A binder for this site on a bacterial YkgJ family cysteine cluster protein faces a mixed chemical problem. Greasy and aromatic side chains lie among charged groups and exposed backbone, spread over helices, strands and loops. Covering the nonpolar surface is generally favorable, but polar groups that lose their water need new partners.

Target sequence: MVQTDPTPDQPVLKDDSPFRFVCRDTLPCFTQCCRDVNIYLTPYDILRLRRALRIGSTEFLEKHTRHFLARTVNIPVVQLRMDEDTLRCMFVSDAGCTVYENRPWACRMFPLDLGSREGEYQLIAGKDRCLGLLESSSSSVGEWLEGQGVAPYVEMERLFQTVVPSSFKRGAPMDAGLGKIMFLAYDLDRFVEIIRDERFKTFYAVDEDTLRRALSDDEELLRLAFRYIRSQLEELYPVT

Starting binder, a 77-residue miniprotein: MNLYELISLFLKLYRKGKPKKKKRVVKVLKDIFPDLKEEIEEEAEELFSDVDDDDEDDDEEFIEAMIDLIYKMYKKQ

This is the structural model for those sequences.
Amino acid sequence: MVQTDPTPDQPVLKDDSPFRFVCRDTLPCFTQCCRDVNIYLTPYDILRLRRALRIGSTEFLEKHTRHFLARTVNIPVVQLRMDEDTLRCMFVSDAGCTVYENRPWACRMFPLDLGSREGEYQLIAGKDRCLGLLESSSSSVGEWLEGQGVAPYVEMERLFQTVVPSSFKRGAPMDAGLGKIMFLAYDLDRFVEIIRDERFKTFYAVDEDTLRRALSDDEELLRLAFRYIRSQLEELYPVT
Amino acid sequence: MNLYELISLFLKLYRKGKPKKKKRVVKVLKDIFPDLKEEIEEEAEELFSDVDDDDEDDDEEFIEAMIDLIYKMYKKQ
Repeated sequence: MVQTDPTPDQPVLKDDSPFRFVCRDTLPCFTQCCRDVNIYLTPYDILRLRRALRIGSTEFLEKHTRHFLARTVNIPVVQLRMDEDTLRCMFVSDAGCTVYENRPWACRMFPLDLGSREGEYQLIAGKDRCLGLLESSSSSVGEWLEGQGVAPYVEMERLFQTVVPSSFKRGAPMDAGLGKIMFLAYDLDRFVEIIRDERFKTFYAVDEDTLRRALSDDEELLRLAFRYIRSQLEELYPVT
Repeated sequence: MNLYELISLFLKLYRKGKPKKKKRVVKVLKDIFPDLKEEIEEEAEELFSDVDDDDEDDDEEFIEAMIDLIYKMYKKQ
């Protein structure tokens, strides 16, 4: 089979653009999108995947990801591991994805990806590789993405972007210490250790109801982690 | 688009299609910074010179080179 790149000159799609796509387990290409791919994970992707596997975030990061701070800018990069021999996603089976309901944002959007501007999208697979694009079912891009459940992933990423210092957004790099603080959003087990330390309340103002909810609801925990990280980065990396 | 949004976008843009990852990055970056097309070509040639397209173990080096390219172009705009 001839291997093809994504089609870089595909038309720009928007929410109201027509979109014909249905994937079925009877298609000859079924599960091929789960092989030989780079999947970069957001904090919420990790939350959903570790929930599906019923393990902690630290264990998930160690067993199922490669992660590092980028050398020059010191932001976290977290990549899902593939099997080193077969190049298959660890969660793919002959019957499909074993964590389908908790699959990452990238997998929910496939065969679409984000375009270069807000509100724009592009196809990253052609009809010669992804036969679901030949199906007759039609919707708008926006309707299809809604059906894929992307909204919570988009919302959590927008919240995570608020923790990034304004100076970094304008081009000033962070040091590795700040990058390690930012990594707490990915490893909520470590954040739980911080908020359960008896000294936590002496230096971070949070009401008891918020703390209680965070310890019983992992999405509230992630929201609290974003607020904590933002306050730490603002204090240690003042606006210039 | 701020620097963090830009880096995040590129990490998502090449989730599939490992061959020719360098060309996809360059093409998208030229679309974002049309006034820097020649600079993008020159810096990409240098930054990607030690990155093997066919070596899967070089994935971290590719990401580092890509982020360096993005950072340099962001600073020049």

Every structure and binding outcome here is a computed prediction, with no affinity measurement behind it. Replacements are always in the binder, and each variant is built on and compared with the current lead, initially the starting design.

## Variant 1

If Y14Q, R24K and D59E are made, does predicted binding suffer?

Prediction: No, it improves. In the binder's loop after helix 1, Tyr14 only grazes the target, whereas Gln14 rests against target Tyr40. On helix 4, the longer Glu59 trades a hydrogen bond to target Gln79 for one to Tyr40. Lys24 preserves the salt bridge to target Asp113. Better engagement of Tyr40 may explain the gain, and all three replacements are carried forward.

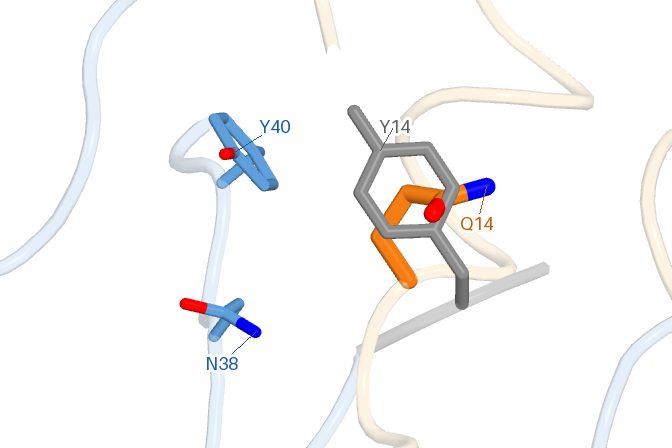
Y14Q beside target Asn38 and Tyr40, with the old side chain gray, the new one orange and target residues blue. Here and below, any dashes link polar atoms that lie close in one sampled model; a bond that most other predictions lack is treated as absent in the text.

## Variant 2

Is the Y4R, E5R, K20R variant a stronger binder than the current lead?

Prediction: No, it is far weaker. Tyr4, on binder helix 1, nestles among target Ile75, Gln161, Val164, Phe168 and Met182. Arg4 gives up that packing, touching target Phe160 and pairing with Glu157 instead. Arg5 adds a salt bridge to target Glu118, while Arg20 hardly makes contact. The new ion pairs apparently cannot repay the loss of a ring from a largely nonpolar pocket.

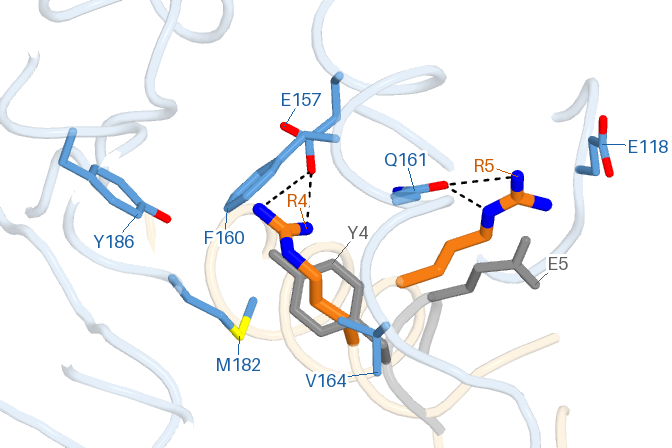
Y4R and E5R with target Glu118, Glu157, Phe160, Val164 and Met182.

## Variant 3

For binding, is the L9Y, K23L variant an improvement or a regression?

Prediction: Neither; it performs on par, and the lead stays. Like Leu9, Tyr9 on binder helix 1 lies against target Leu114, and it adds hydrogen bonds to the backbone of Gly115 and Ser116. Position 23 stays off the interface. The extra bonds bring no net benefit, perhaps because they merely replace bonds to water.

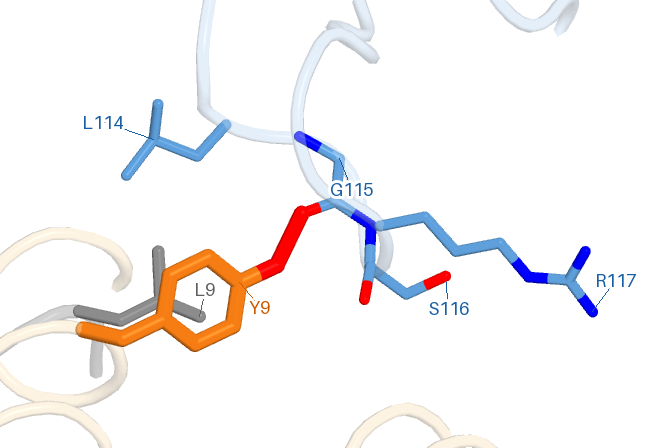
L9Y near target Leu114, Gly115 and Ser116.

## Variant 4

How does binding shift, if at all, with L3R and L9Q?

Prediction: It shifts sharply downward. Near the start of binder helix 1, Arg3 keeps the contact Leu3 makes with target Phe168 and bonds to the backbone of Gly171 and Ala172. Gln9, however, loses hold of target Leu114. Since leucine and tyrosine both cover that residue, uncovering it is a plausible cost, though the charge at position 3 may also matter.

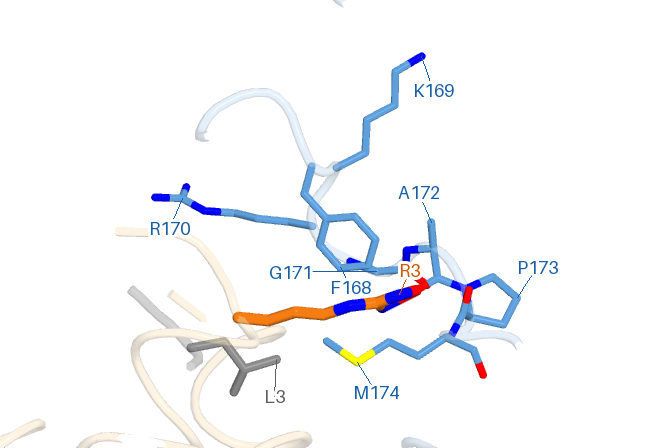
L3R with target Phe168, Gly171, Ala172 and Met174.

## Variant 5

Would the V28Y, I63M, Y71L variant bind better or worse than the current lead?

Prediction: Neither; about the same, so it is not adopted. On binder helix 2, Tyr28 reaches beyond valine's contact with target Ser116 to hydrogen-bond with Gln122 and the Leu114 backbone. Met63 covers the same target residues as isoleucine: Tyr40, Phe68 and Val77. Leu71 largely loses the tyrosine's grip on target Thr72, Val73 and Gly171. Gains and losses may cancel.

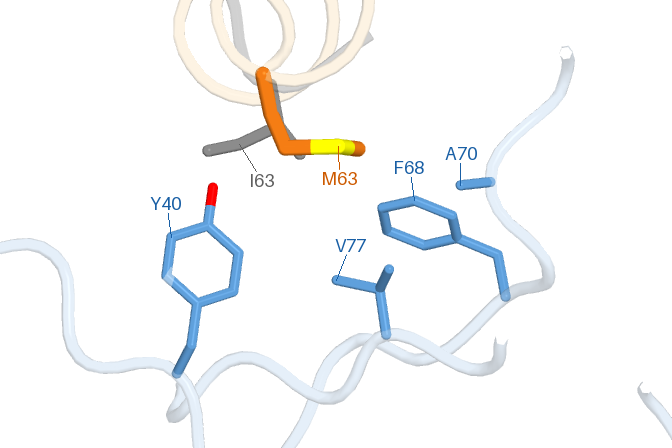
I63M against target Tyr40, Phe68 and Val77.

## Variant 6

After L13F, E59I and I63F, how well does this design bind?

Prediction: Probably less well than before. Binder Phe13 keeps leucine's contact with target Leu114 but drops Asp113. Ile59 cannot make glutamate's hydrogen bond to target Tyr40. Phe63 touches target Asn38 and Tyr40 but leaves Phe68 and Val77, suggesting that a rigid ring fits these strands less well than isoleucine or methionine. Any of the three could contribute.

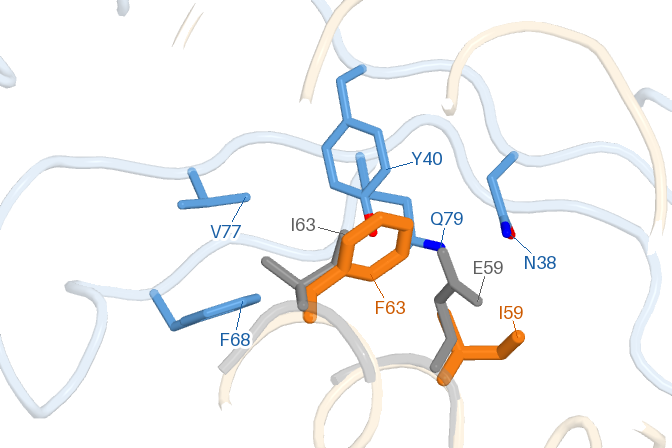
I63F and E59I with target Asn38, Tyr40, Phe68 and Val77.

## Variant 7

Would K12H and Y74W together harm predicted binding?

Prediction: No, they improve it, and this variant becomes the current lead. On binder helix 1, His12 surrenders lysine's salt bridge to target Glu157, but keeps Trp105 and Leu114, adds Ala106 and hydrogen-bonds to Asp113. A compact, polar ring seems suited to this mixed surface. On helix 4, Trp74 exchanges tyrosine's bond to the target Lys169 backbone for packing against Phe168. Neither replacement is tested alone.

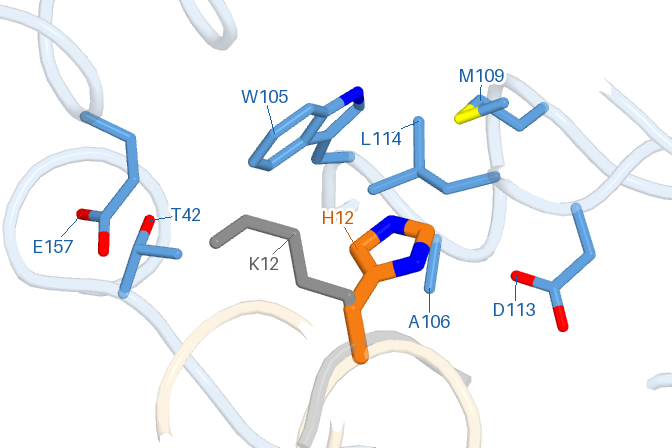
K12H among target Trp105, Ala106, Asp113, Leu114 and Glu157.

## Variant 8

Does the K16Y, E61Y variant bind more strongly than the current lead?

Prediction: No, it is equivalent and is set aside. In the binder loop, Tyr16 swaps lysine's salt bridge to target Asp36 for a nonpolar patch of Val37, Phe110 and Ile124. On helix 4, Tyr61 forfeits glutamate's salt bridge to target Arg71 and finds no new partner. Better packing at one position could be masking a loss at the other.

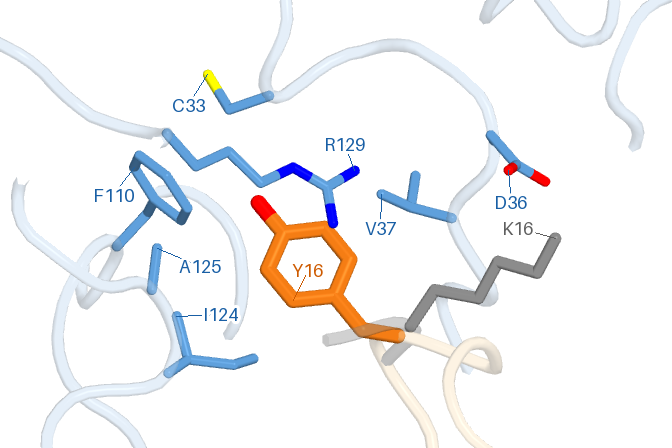
K16Y near target Asp36, Val37, Phe110 and Ile124.

## Variant 9

Do L11M and E61T move binding forward or set it back?

Prediction: They set it back. Leu11 on binder helix 1 spans target Tyr40 and Val77, whereas Met11 holds only Tyr40. Thr61 loses the ion pair with target Arg71. Leucine's branched tip may fit these strands better, and this time no new packing at either position offsets the missing charge.

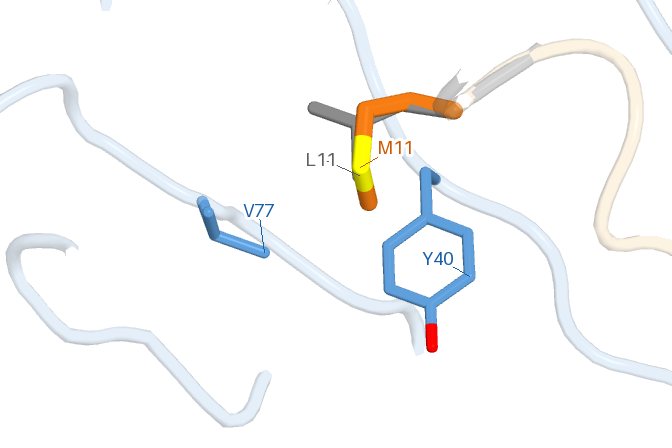
L11M beside target Tyr40 and Val77.

## Variant 10

Which way, if any, does binding move with L11V, K27Y and D31M?

Prediction: It moves a long way down. The shorter Val11, like methionine, misses target Val77. On binder helix 2, Tyr27 only brushes target Asp9, which lysine lies against, and Met31 loses aspartate's hydrogen bond to target Ser116. The drop may reflect both thinner packing and a poor match to polar target loops.

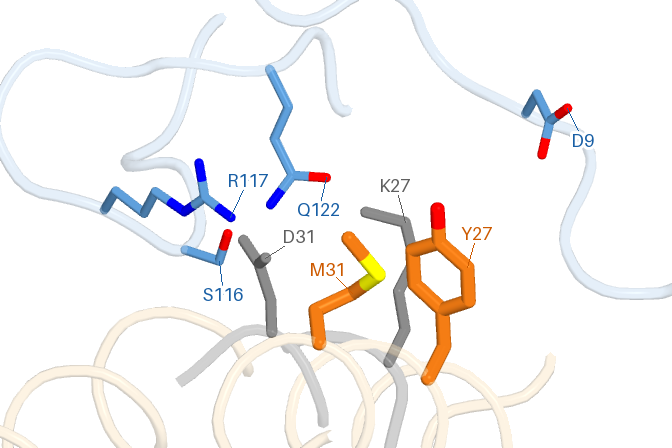
K27Y and D31M with target Asp9, Ser116 and Arg117.

## Variant 11

Does the S8G, V28T, W74Q variant bind better or worse than the current lead?

Prediction: Worse. Gly8 removes serine's hydrogen bond to target Glu157 and may loosen binder helix 1. Thr28 touches target Ser116 just as valine does. Gln74 lacks tryptophan's broad face and loses target Phe168 and Arg170. Positions 8 and 74 are therefore the likelier causes.

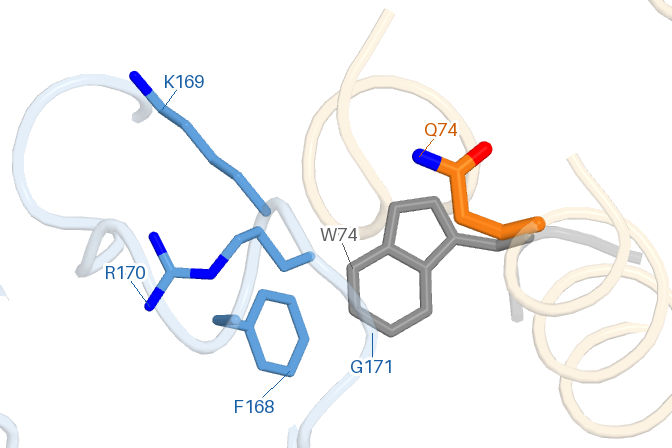
W74Q near target Phe168, Lys169 and Arg170.

## Variant 12

With N2Q, Y4R and Y71F in place, how does binding fare?

Prediction: Probably much worse than before. Binder Gln2 loses asparagine's bond to the target Gln161 backbone. Arg4 pairs with target Glu157 and retains some packing, but loses Gln161, Val164 and tyrosine's hydrogen bond to Tyr186. Phe71 preserves the contacts with target Thr72 and Val73. Both variants containing Y4R fall steeply, which implicates it without isolating it.

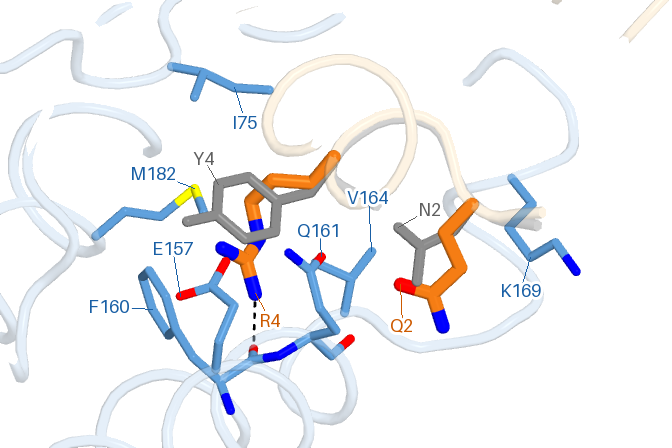
Y4R and N2Q with target Ile75, Glu157, Gln161, Val164 and Met182.

## Variant 13

If E5P and Y71L are introduced, does predicted binding suffer?

Prediction: Yes, it does. Pro5 touches target Gln161 as glutamate does, but may distort binder helix 1, and nearby Asn2 and Leu3 lose contacts. Leu71 slips away from target Val73 and only skims Thr72. Because Y71L also appears in a variant that holds steady, either proline is the main cost or Tyr28 compensates there.

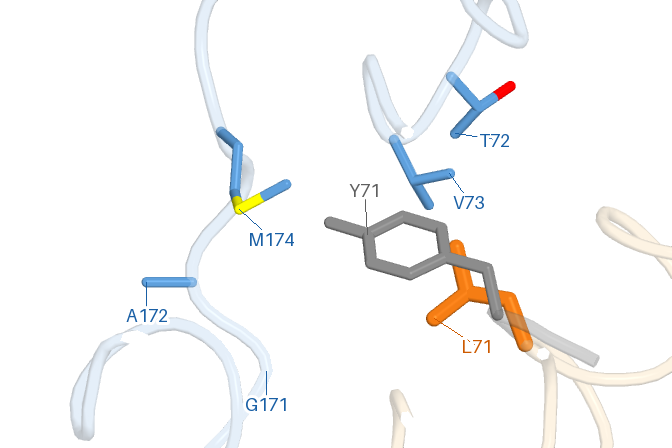
Y71L near target Thr72, Val73 and Gly171.

## Variant 14

Is the L13K, K16Y variant a tighter binder than the current lead?

Prediction: Yes, and both replacements are carried forward. At the end of binder helix 1, Leu13 simply rests on target Asp113 and Leu114. Lys13 forms a salt bridge with the first and bonds to the backbone of the second, while binder Lys24 lets go of Asp113. Tyr16 again leaves target Asp36 for Val37, Phe110 and Ile124. Unlike in variant 8, Glu61 is retained, so the gain cannot be assigned to Lys13 alone.

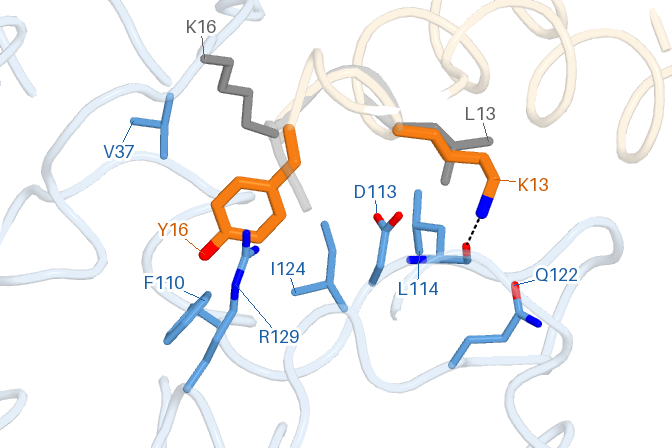
K16Y and L13K with target Val37, Phe110, Asp113, Leu114 and Ile124.

## Variant 15

Is the I32Q, E60W variant an improvement or a regression in binding?

Prediction: A regression. On binder helix 2, Gln32 bonds to the backbone of target Ser116, which isoleucine scarcely reaches. On helix 4, Trp60 extends glutamate's contact with target Phe68 to Arg66 and Gln79. These gains do not explain the decline. It may stem from the binder loop, where Gln14 loses target Tyr40 and Arg15 changes partners.

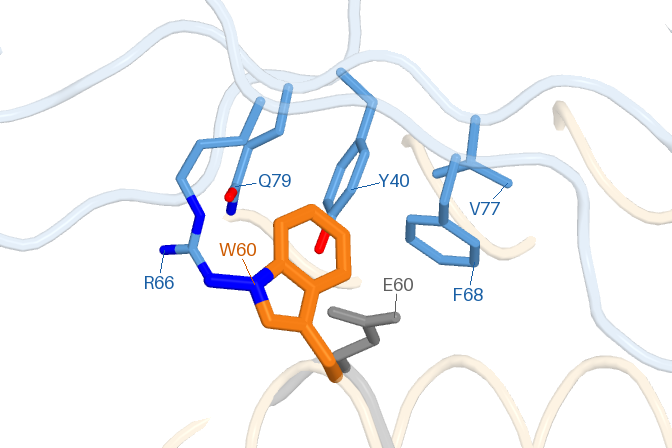
E60W with target Arg66, Phe68 and Gln79.

## Variant 16

What happens to binding with K13L and Q14Y?

Prediction: It falls steeply. Both binder positions return to their starting residues. Leu13 cannot make lysine's salt bridge to target Asp113 or its bond to the Leu114 backbone. Tyr14 loses glutamine's packing on target Tyr40 and the backbone bond to Asn38. Although more hydrophobic, both make only glancing contact, suggesting that this stretch favors flexible polar side chains.

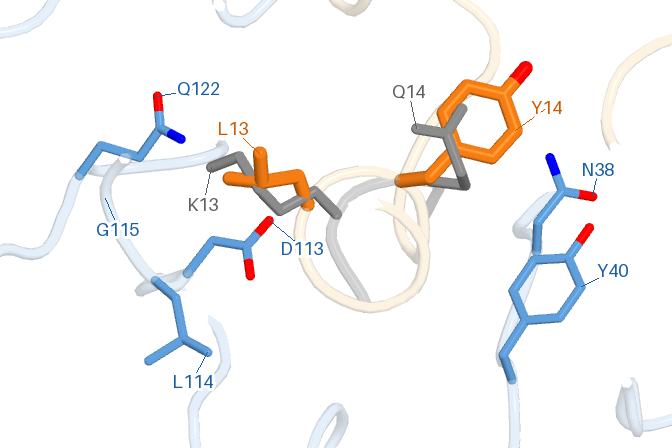
Q14Y and K13L near target Asn38, Tyr40, Asp113 and Leu114.

## Variant 17

Would the K13Q, Y16H variant bind better or worse than the current lead?

Prediction: About the same, so the lead stays. Binder Gln13 lacks the salt bridge but bonds to the backbone of target Leu114 and Gly115, while binder Lys24 resumes pairing with Asp113. His16 keeps target Phe110 and Ile124 but loses Val37. Hydrogen bonding at position 13 may thus matter more than charge, and a smaller ring seems tolerable at 16.

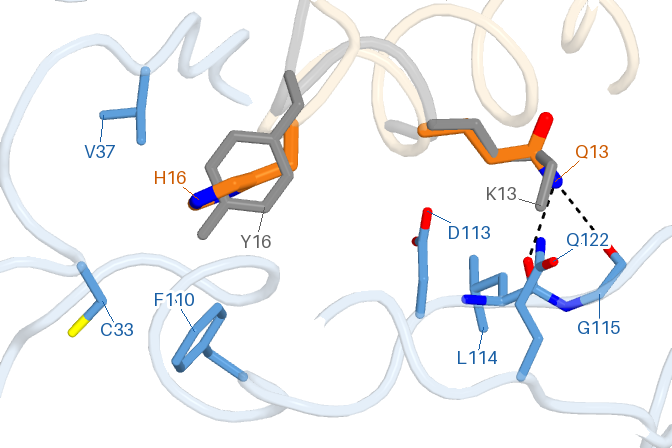
Y16H and K13Q with target Val37, Phe110, Asp113, Leu114 and Gly115.

## The final design

Variant 14 is the best overall, carrying K12H, L13K, Y14Q, K16Y, R24K, D59E and Y74W. It is predicted to bind far better than the starting design, with a confidently modelled interface.

Final sequence: MNLYELISLFLHKQRYGKPKKKKKVVKVLKDIFPDLKEEIEEEAEELFSDVDDDDEDDEEEFIEAMIDLIYKMWKKQ

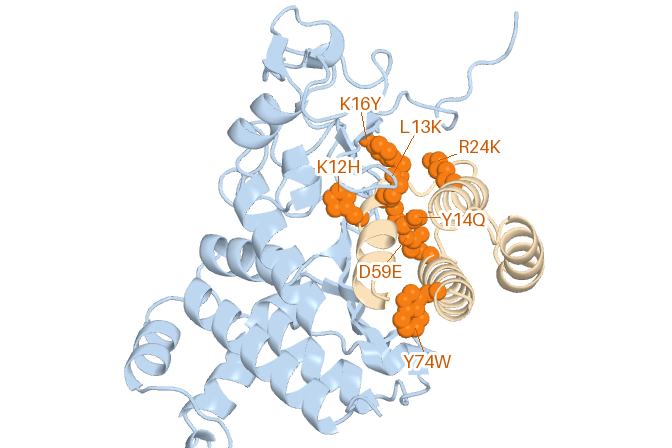
The final complex, with the target pale blue, the binder pale orange and side chains that differ from the start as orange spheres.

## What this target wants

Because replacements come in groups, single-position preferences are inferences. On binder helix 1, the predictions favor Tyr4 in the pocket around target Ile75, Phe160 and Met182, Ser8 bonding to Glu157, leucine or tyrosine at 9 over Leu114, and Leu11 across Tyr40 and Val77. Next they favor His12 and a hydrogen-bond donor at 13 near target Asp113, Gln14 against Tyr40, and a ring at 16 over Phe110 and Ile124.

On helix 2, they favor keeping Lys27 and Asp31 opposite target Asp9, Ser116 and Arg117. On helix 4, they favor Glu59 bonding to target Tyr40, Glu61 pairing with Arg71, isoleucine or methionine at 63, and Trp74 against Phe168. A ring at 71 preserves contact with target Thr72 and Val73.

The models argue against arginine at binder position 4, proline or glycine in helix 1, losing contact with target Leu114 or Val77, and restoring leucine and tyrosine at 13 and 14. Extra contacts alone do not ensure better predicted binding, especially when they displace established ones.